The target is an SRPBCC domain-containing protein from Pseudonocardiaceae.

Target sequence: MSEDHRPELEIRVPVTVETAWRALRDKESVLQWHGWQAADLDAEVDQIFFANAVEDAENHVLVADGGDRITVTADGDGARITLTRAPLSGNTEWDAYYRDITEGWIAFLQQLRFVLVHGITTPRRTHFFGTERSRADEAAARLGLSEVADVPPGSPYEAEIAGERVHGRVWFRSDSQLGLSVDEWGNGLLVFGGGMAIVTTYGLDDAEFEALGERWRERWPSASDSPVH

Starting binder sequence: MASGMRILYRVYKEFLKFYEKFKEGDEEENKVVKLLRDVKETAKTEEEVSKQILLYYPENGLTLPEFTKIMGRIIKKAKQ

A model of the two together, with the target as the first chain:
């Protein structure tokens, strides 16, 4: 498979190569940035990053289960983390999701960048919401995300999101996703796109965290909602 | 956006559409079909499905690409 068909993803982080490498190889660290909290997260991290992964620790290369390669190199006083997608497998049913997996890695690497840039040492807590991709625009509208639709990465924003006036910066954009830092969530992060939302918090108490989830749950589209004509 | 186990769940849902039409395959295919039928009987949530599949394939010496290739063959044969 030619490398011309293999997307390369990159984040830059203001930590040493060894610190960035530890964030990929310490399971407790991976659990704080990969995916979202769910009953299957522990097993996913075990299999992708550890049980079937191949590492060259001396050169800071990790080949995750599935064949995606992650490399950490020096970048001035910081580090560069690069992910190269595995070639298409030749299995039509799996390869139909190749782009979705790429978008997943974009989101998860941006979650890692968030943790490393902000020096976060507290446990994350997440709320996760999902719907069909065809309802993603409806979800965005109900949550108030249209206010930030055209704000470029790095720019500050202020918007009412899920019934709460919040501030932050556009953390990233991808083909299908929007990432927003959210000051009011205890230095939190929203990742939204593809019919899914990952609401990540670091500094909320239990009541604040549960109230945030309830505001989102109330506004997230349900299977019983129908278009009004 | 998808993680690996959410893709496994989506391929599993494709299997559910066709599994009764799957006849007999090779030894690997038959073992995977048996797993997926057992998952169908016992798992109630997307996360539980994903967890059971994630535990199966490495315990049986398979990598994720090998496992998904087997699932693809099963689905393709079941659609014929």
């Amino acid at each position: 498979m030619s490398e011309d068909h293999r997307p390369e993803l990159e984040i830059r982080v203001p930590v040493t190569v060894e610190t960035a490498w530890r964030a990929l190889r310490d399971k407790e660290s991976v659990l704080q940035w990969h995916g979202w909290q769910a009953a299957d997260l522990d097993a996913e991290v075990d299999q992708i990053f550890f049980a079937n992964a191949v590492e060259d620790a001396e050169n800071h290369v990790l080949v995750a289960d599935g064949g995606d390669r992650i490399t950490v190199t020096a970048d001035g006083d910081g580090a560069r983390i690069t992910l190269t997608r595995a070639p298409l497998s030749g299995n039509t049913e799996w390869d139909a999701y190749y782009r979705d997996i790429t978008e997943g890695w974009i989101a998860f690497l941006q979650q890692l960048r968030f943790v490393l840039v902000h020096g976060i040492t507290t446990p994350r807590r997440t709320h996760f919401f999902g719907t069909e991709r065809s309802r993603a625009d409806e979800a965005a509208a109900r949550l108030g995300l249209s206010e930030v639709a055209d704000v470029p990465p790095g720019s500050p924003y202020e918007a009412e999101i899920a019934g709460e006036r919040v501030h932050g910066r556009v953390w990233f954009r991808s083909d299908s996703q929007l990432g927003l830092s959210v000051d009011e969530w205890g230095n939190g992060l929203l990742v939204f796109g593809g019919g899914m939302a990952i609401v990540t918090t670091y500094g909320l108490d239990d009541a604040e965290f549960e109230a945030l989830g309830e505001r989102w749950r109330e506004r997230w589209p349900s299977a019983s909602d129908s278009p009004v004509h | 956006m998808a993680s690996g186990m959410r893709i496994l769940y989506r391929v599993y849902k494709e299997f559910l559409k066709f599994y009764e039409k799957f006849k007999e395959g090779d030894e690997e295919e038959n073992k995977v079909v048996k797993l997926l039928r057992d998952v169908k009987e016992t798992a109630k949530t997307e996360e539980e499905v994903s967890k059971q599949i994630l535990l199966y394939y490495p315990e049986n010496g398979l990598t994720l690409p090998e496992f998904t290739k087997i699932m693809g063959r099963i689905i393709k044969k079941a659609k014929q």

However plausible, the structures and binding effects described here are computed predictions, not measurements.

The first mutant is L64N, in helix 4 of the binder, where the leucine rests against target W94 and hydrogen bonds through its backbone to target D65. The change is expected to reduce affinity sharply, so the starting design remains the parent sequence, meaning the best design so far. No reliable bound structure emerges. A small polar amide is probably a poor substitute for leucine against a tryptophan ring.

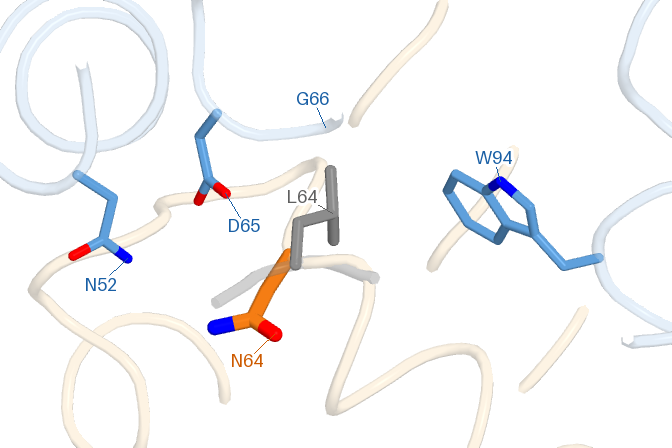
L64N overlaid on the parent pose, with the old side chain in gray, the new one in orange, and target N52, D65, G66 and W94 in blue. In every panel, a dashed line is a polar contact in that particular model; some don't hold up in repeat predictions, and the text doesn't count them.

Y57M replaces a helix 3 tyrosine that hydrogen bonds to target D65. A large drop in affinity is predicted, and the change is not kept. The mutant cannot be placed on the target with confidence. Methionine has no hydroxyl, so one possibility is that the interface, as it stands, depends on that bond.

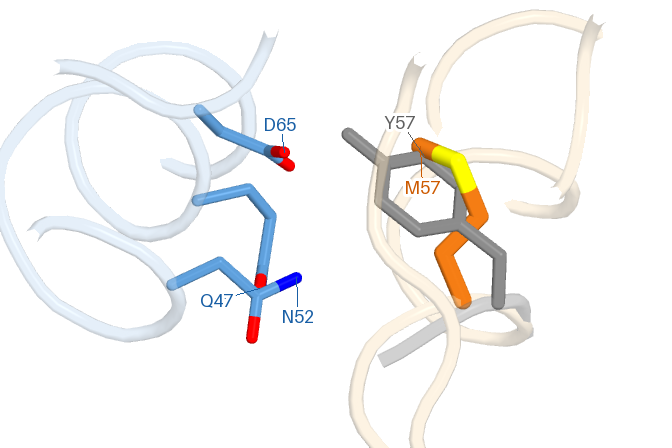
Y57M overlaid on the parent pose, near target Q47, N52 and D65.

L64W puts a large aromatic in place of the leucine that meets target W94 and D65. This is also expected to reduce affinity greatly, and leucine stays. Again there is no trustworthy pose to inspect. Since both asparagine and tryptophan fare badly, the site seems to need a side chain that is both nonpolar and moderate in size.

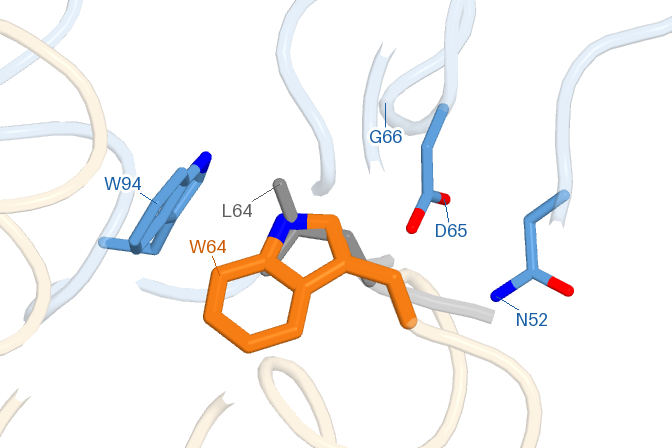
L64W overlaid on the parent pose, near target N52, D65, G66 and W94.

Near the binder's C-terminus, K79N changes a helix 4 lysine that only grazes target E93. Predicted affinity is about the same, so the parent sequence stands. The asparagine finds no lasting partner, and the backbone hydrogen bond from binder L62 to target N52 drops out. Opposite charges that hardly meet probably contribute little.

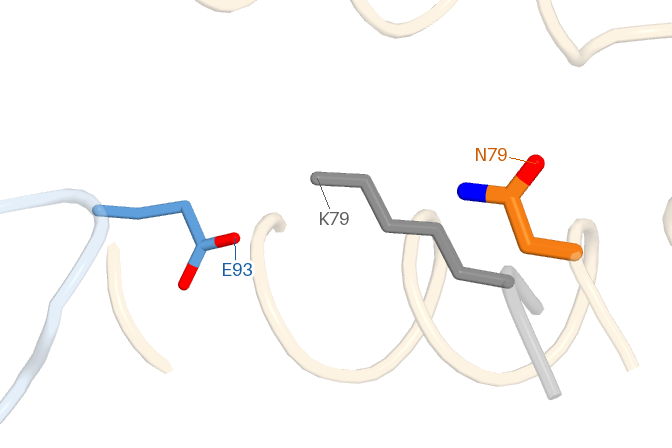
K79N, shown with target E93.

M5R is in helix 1, where the methionine lies against target D40 and E44. It is expected to enhance affinity and becomes part of the parent sequence. The arginine forms salt bridges with both carboxylates, hydrogen bonds to the backbone of target W36, and lies along W36 and L41, while its own backbone bonds to E44. Elsewhere, binder P65 reaches target W94, though binder S50 loses target D40 and binder T68 loses its bond to target N91. The likely gain is charge complementarity: arginine keeps a long chain for packing and adds a positive tip in an acidic patch.

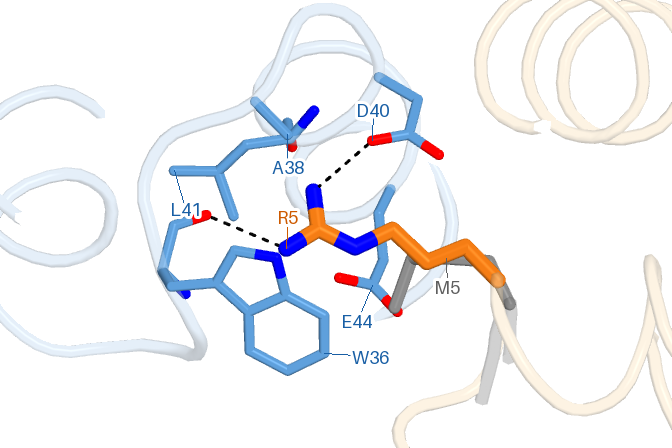
M5R among target W36, A38, D40, L41 and E44.

Next door, G4Y adds a side chain where glycine offers only a backbone hydrogen bond to target E44. Predicted affinity rises, and this change is carried forward too. The tyrosine keeps the backbone bond, sets its ring against target I48, W94 and I101, and hydrogen bonds to target D68. Binder T68 regains its bond to target N91, while binder P65 leaves W94. The ring appears to fill a hydrophobic space that glycine leaves empty, and replacing glycine may also steady the helix.

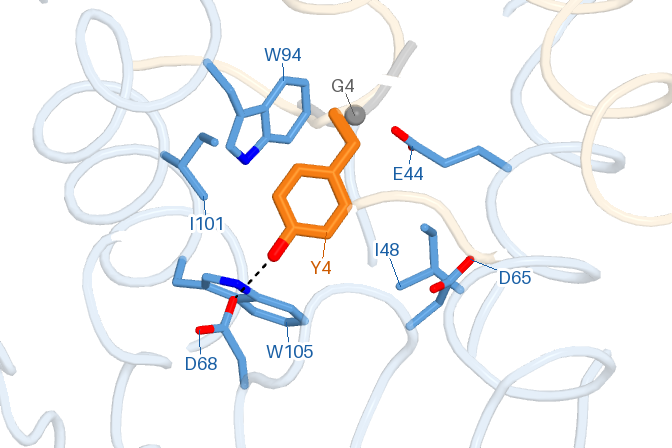
G4Y with target E44, I48, D68, W94 and I101.

L54V shortens a helix 3 leucine that sits against target A43 and E44. The mutant is expected to reduce affinity and is set aside. Valine touches A43 and target Q47 but no longer E44. Binder R5 also loses its packing against target W36, although binder E47 gains a hydrogen bond to the backbone of target A39. Valine's shorter reach and weaker preference for helices could both be responsible.

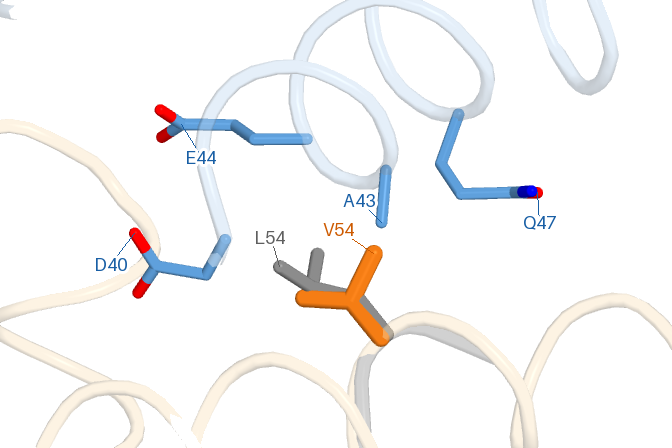
L54V beside target D40, A43, E44 and Q47.

In helix 4, T68F replaces a threonine that touches target W94 and makes a backbone hydrogen bond to target N91. Enhanced affinity is expected, and F68 joins the parent sequence. The phenylalanine stays against W94 without the N91 bond. Binder L64 now reaches target I48 and binder P65 returns to W94, while binder I7 loses that tryptophan. Better hydrophobic packing around W94 plausibly outweighs the lost hydrogen bond.

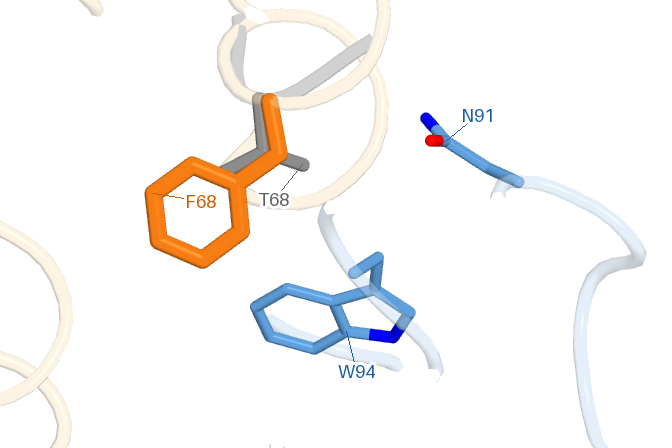
T68F with target N91 and W94.

R6M changes a helix 1 arginine that, in the current parent sequence, lies against target W36, F128 and M196. No real shift in affinity is predicted, so arginine is retained. Methionine keeps W36 and M196 but not F128. This suggests that the position now works mainly through the nonpolar length of its side chain, with little need for the charge.

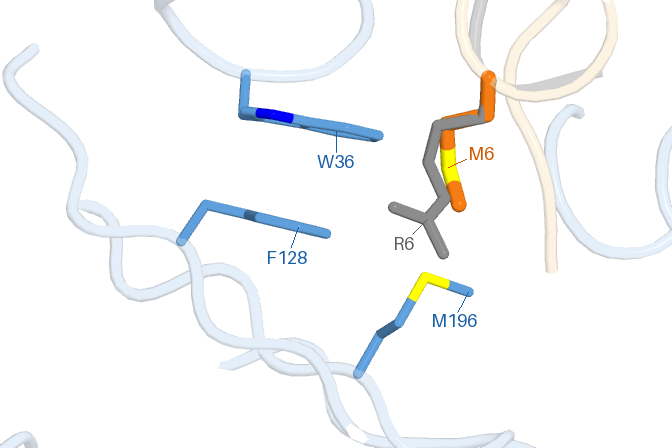
R6M next to target W36, F128 and M196.

T63N sits in the loop before helix 4, where the threonine just brushes target N52 and D65. It is expected to leave affinity essentially unchanged and is not adopted. The asparagine is just as loosely engaged, as one might expect when swapping small polar residues at a marginal contact. Binder R10 loses target Y97 and binder L64 loses target I48, at no evident cost.

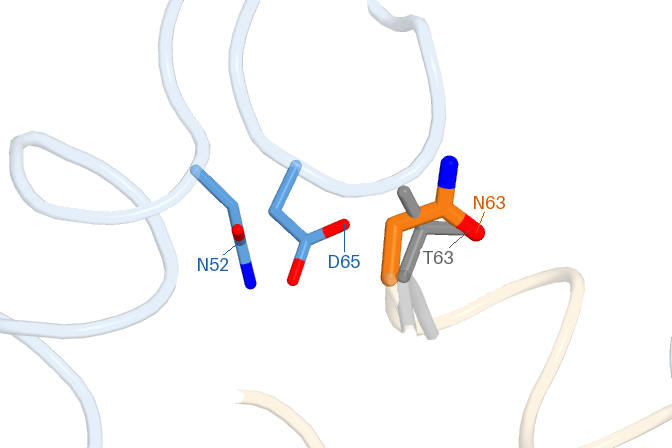
T63N near target N52 and D65.

Y4R exchanges the tyrosine that contacts target I48, W94 and I101 and hydrogen bonds to target D68 and E44. Here the prediction is reduced affinity, so tyrosine stays. Arginine keeps the E44 bond and the I48 contact, makes a salt bridge with D68 and bonds to the backbone of target D65, but it gives up W94 and I101. Binder L64 and R10 also lose packing, while binder L54 picks up target Q47. Apparently a new salt bridge cannot repay the loss of a ring in this largely hydrophobic site.

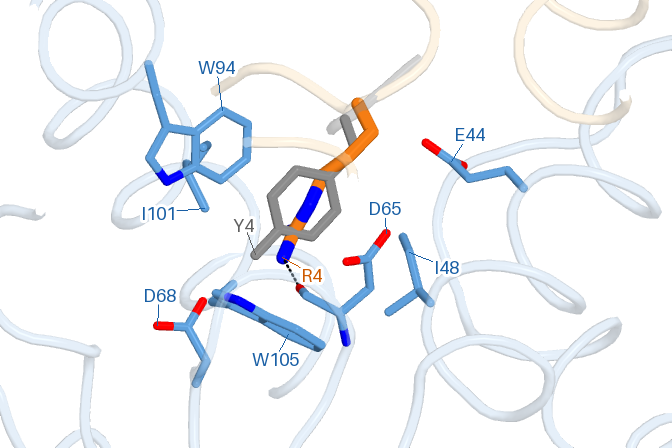
Y4R with target E44, I48, D65, D68, W94 and I101.

At the binder's N-terminus, M1F replaces a methionine nestled among target E103, G104, Q177, V191, M196 and I198. Expected affinity holds level, and the parent sequence keeps methionine. The ring retains all those neighbors and adds target G193, while binder L64 slips off target I48. The site seems to have room for the extra bulk without rewarding it.

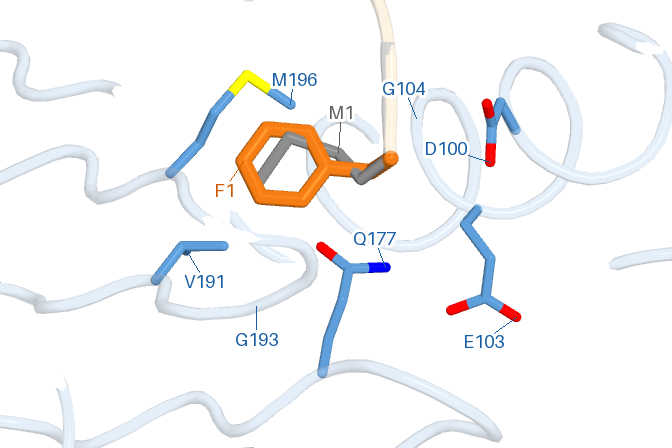
M1F among target E103, G104, Q177, V191, G193 and M196.

A2G removes the methyl group from a loop alanine that touches target D100 and shares a backbone-to-backbone hydrogen bond with it. The change is predicted to be about neutral for affinity and is left out. Glycine preserves the bond but not the packing, and binder M1 loses target E103 and G104. What matters here is probably the main-chain bond, which needs no side chain.

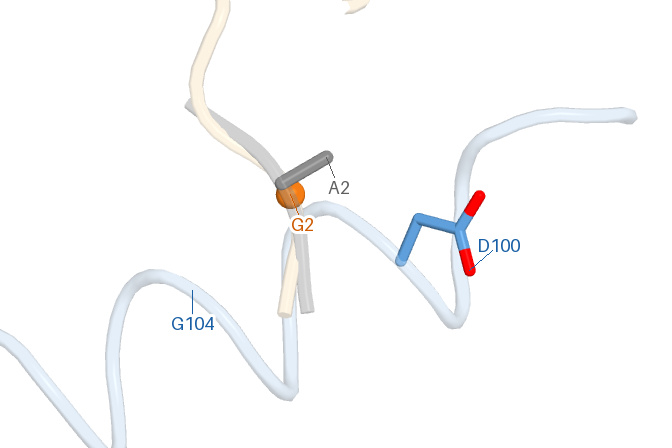
A2G with target D100 and G104.

V11S puts a small polar residue in helix 1, where valine leans on target Y97. Little effect on affinity is expected, and valine remains. Serine hardly reaches the ring, which suggests that this contact is peripheral.

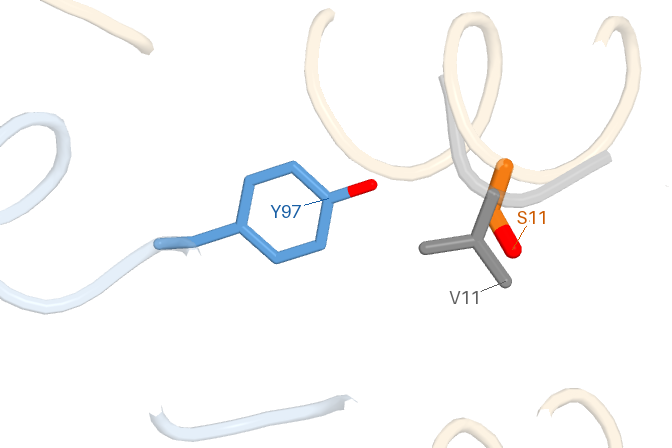
V11S beside target Y97.

Y57M is now made in a parent sequence carrying G4Y+M5R+T68F, where the tyrosine still hydrogen bonds to target D65. This time it is expected to enhance affinity greatly, and it is kept. The methionine settles against target Q47, which also gains packing from binder L54 and a hydrogen bond from the backbone of binder L62, and binder L55 meets target A43. In exchange, binder Y4 loses its bond to target D68, binder P58 leaves Q47, and binder L64 leaves target I48.

The same change is strongly unfavorable in the starting design, so its effect depends on the background. Perhaps the three intervening changes anchor the binder well enough that it can give up the tyrosine's bond and fit more closely around Q47. These mutants do not show which of the three makes that possible.

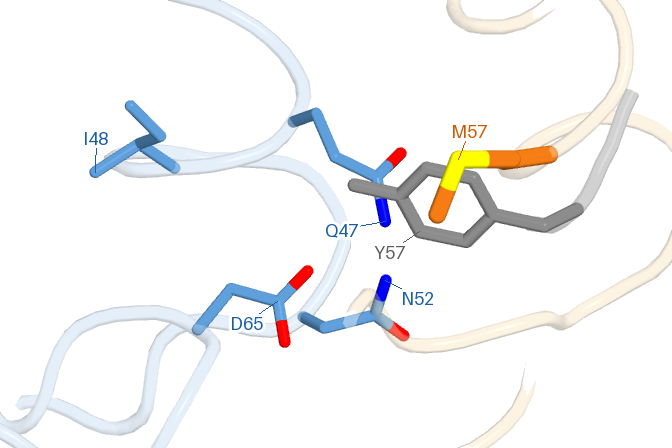
Y57M with target Q47, I48, N52 and D65.

M1V shortens the N-terminal residue, which at this point contacts target E103, G104, Q177, V191 and M196. Predicted affinity scarcely moves, and the change is not taken up. Valine keeps Q177 and M196, loses the others and adds target A107, so filling this site completely appears unnecessary.

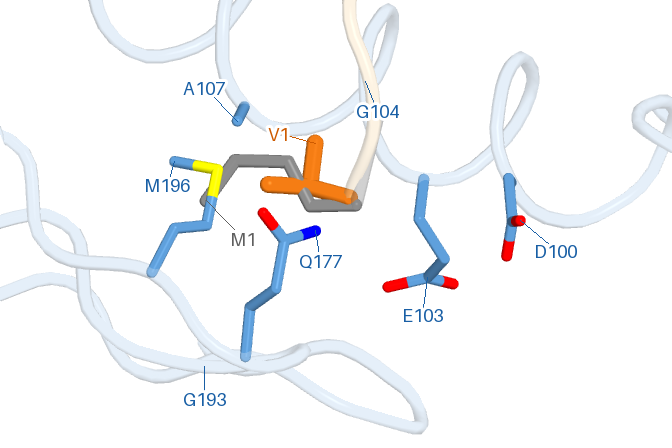
M1V among target E103, G104, A107, Q177 and M196.

M1F is then tried in the M57 background, replacing the same methionine with the same target neighbors. It is expected to leave affinity much as it is, so the parent sequence is unchanged. Phenylalanine keeps the methionine's contacts and adds target G193 and I198. Taken with valine, this implies that the site accepts nonpolar side chains of quite different sizes.

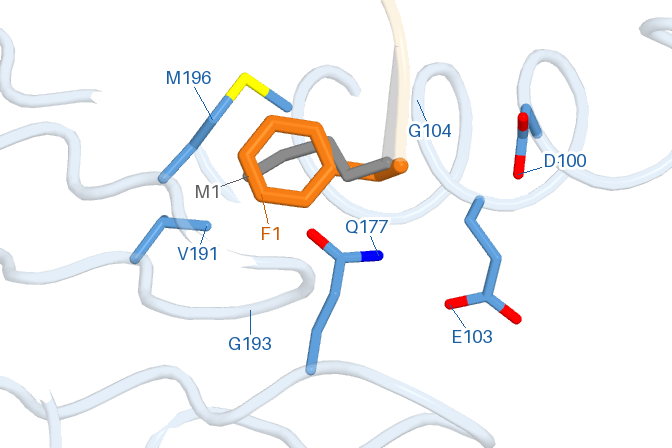
M1F with target E103, G104, Q177, V191, G193 and M196.

The best design overall is G4Y+M5R+Y57M+T68F. It has a confidently modelled interface and is expected to have much higher affinity than the starting binder.

Final binder sequence: MASYRRILYRVYKEFLKFYEKFKEGDEEENKVVKLLRDVKETAKTEEEVSKQILLYMPENGLTLPEFFKIMGRIIKKAKQ

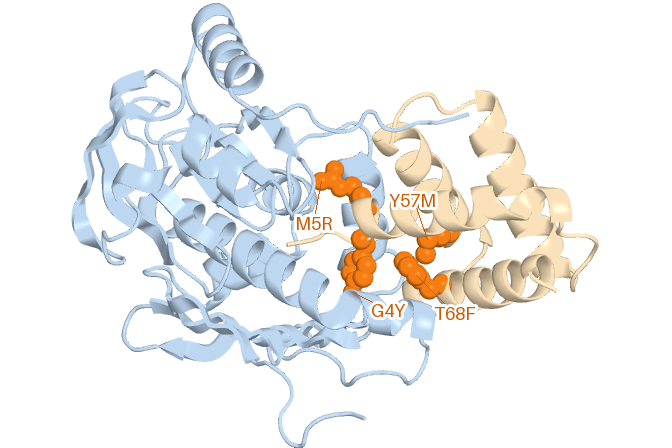
The final complex, with the target in pale blue, the binder in pale orange, and side chains that differ from the start as orange spheres.

For this target, the predictions favor a binder that covers the hydrophobic surface around target I48, W94 and I101 and brings a positive charge to target D40 and E44. On the binder, that means aromatics at positions 4 and 68, leucine at 64 and arginine at 5. Along helix 3, they favor leucine at 54 and methionine at 57 against target Q47, though the methionine helps only in the background that already has Y4, R5 and F68. Backbone hydrogen bonds from binder positions 2, 62 and 64 round out the modelled interface.

Binder positions 1 and 6 make nonpolar contacts but tolerate the alternatives tried, and the changes at 2, 11, 63 and 79 make little difference. The predictions argue against a small polar or very bulky residue at 64, a short branched one at 54, and trading the ring at 4 for a charge, even one that finds a partner on the target.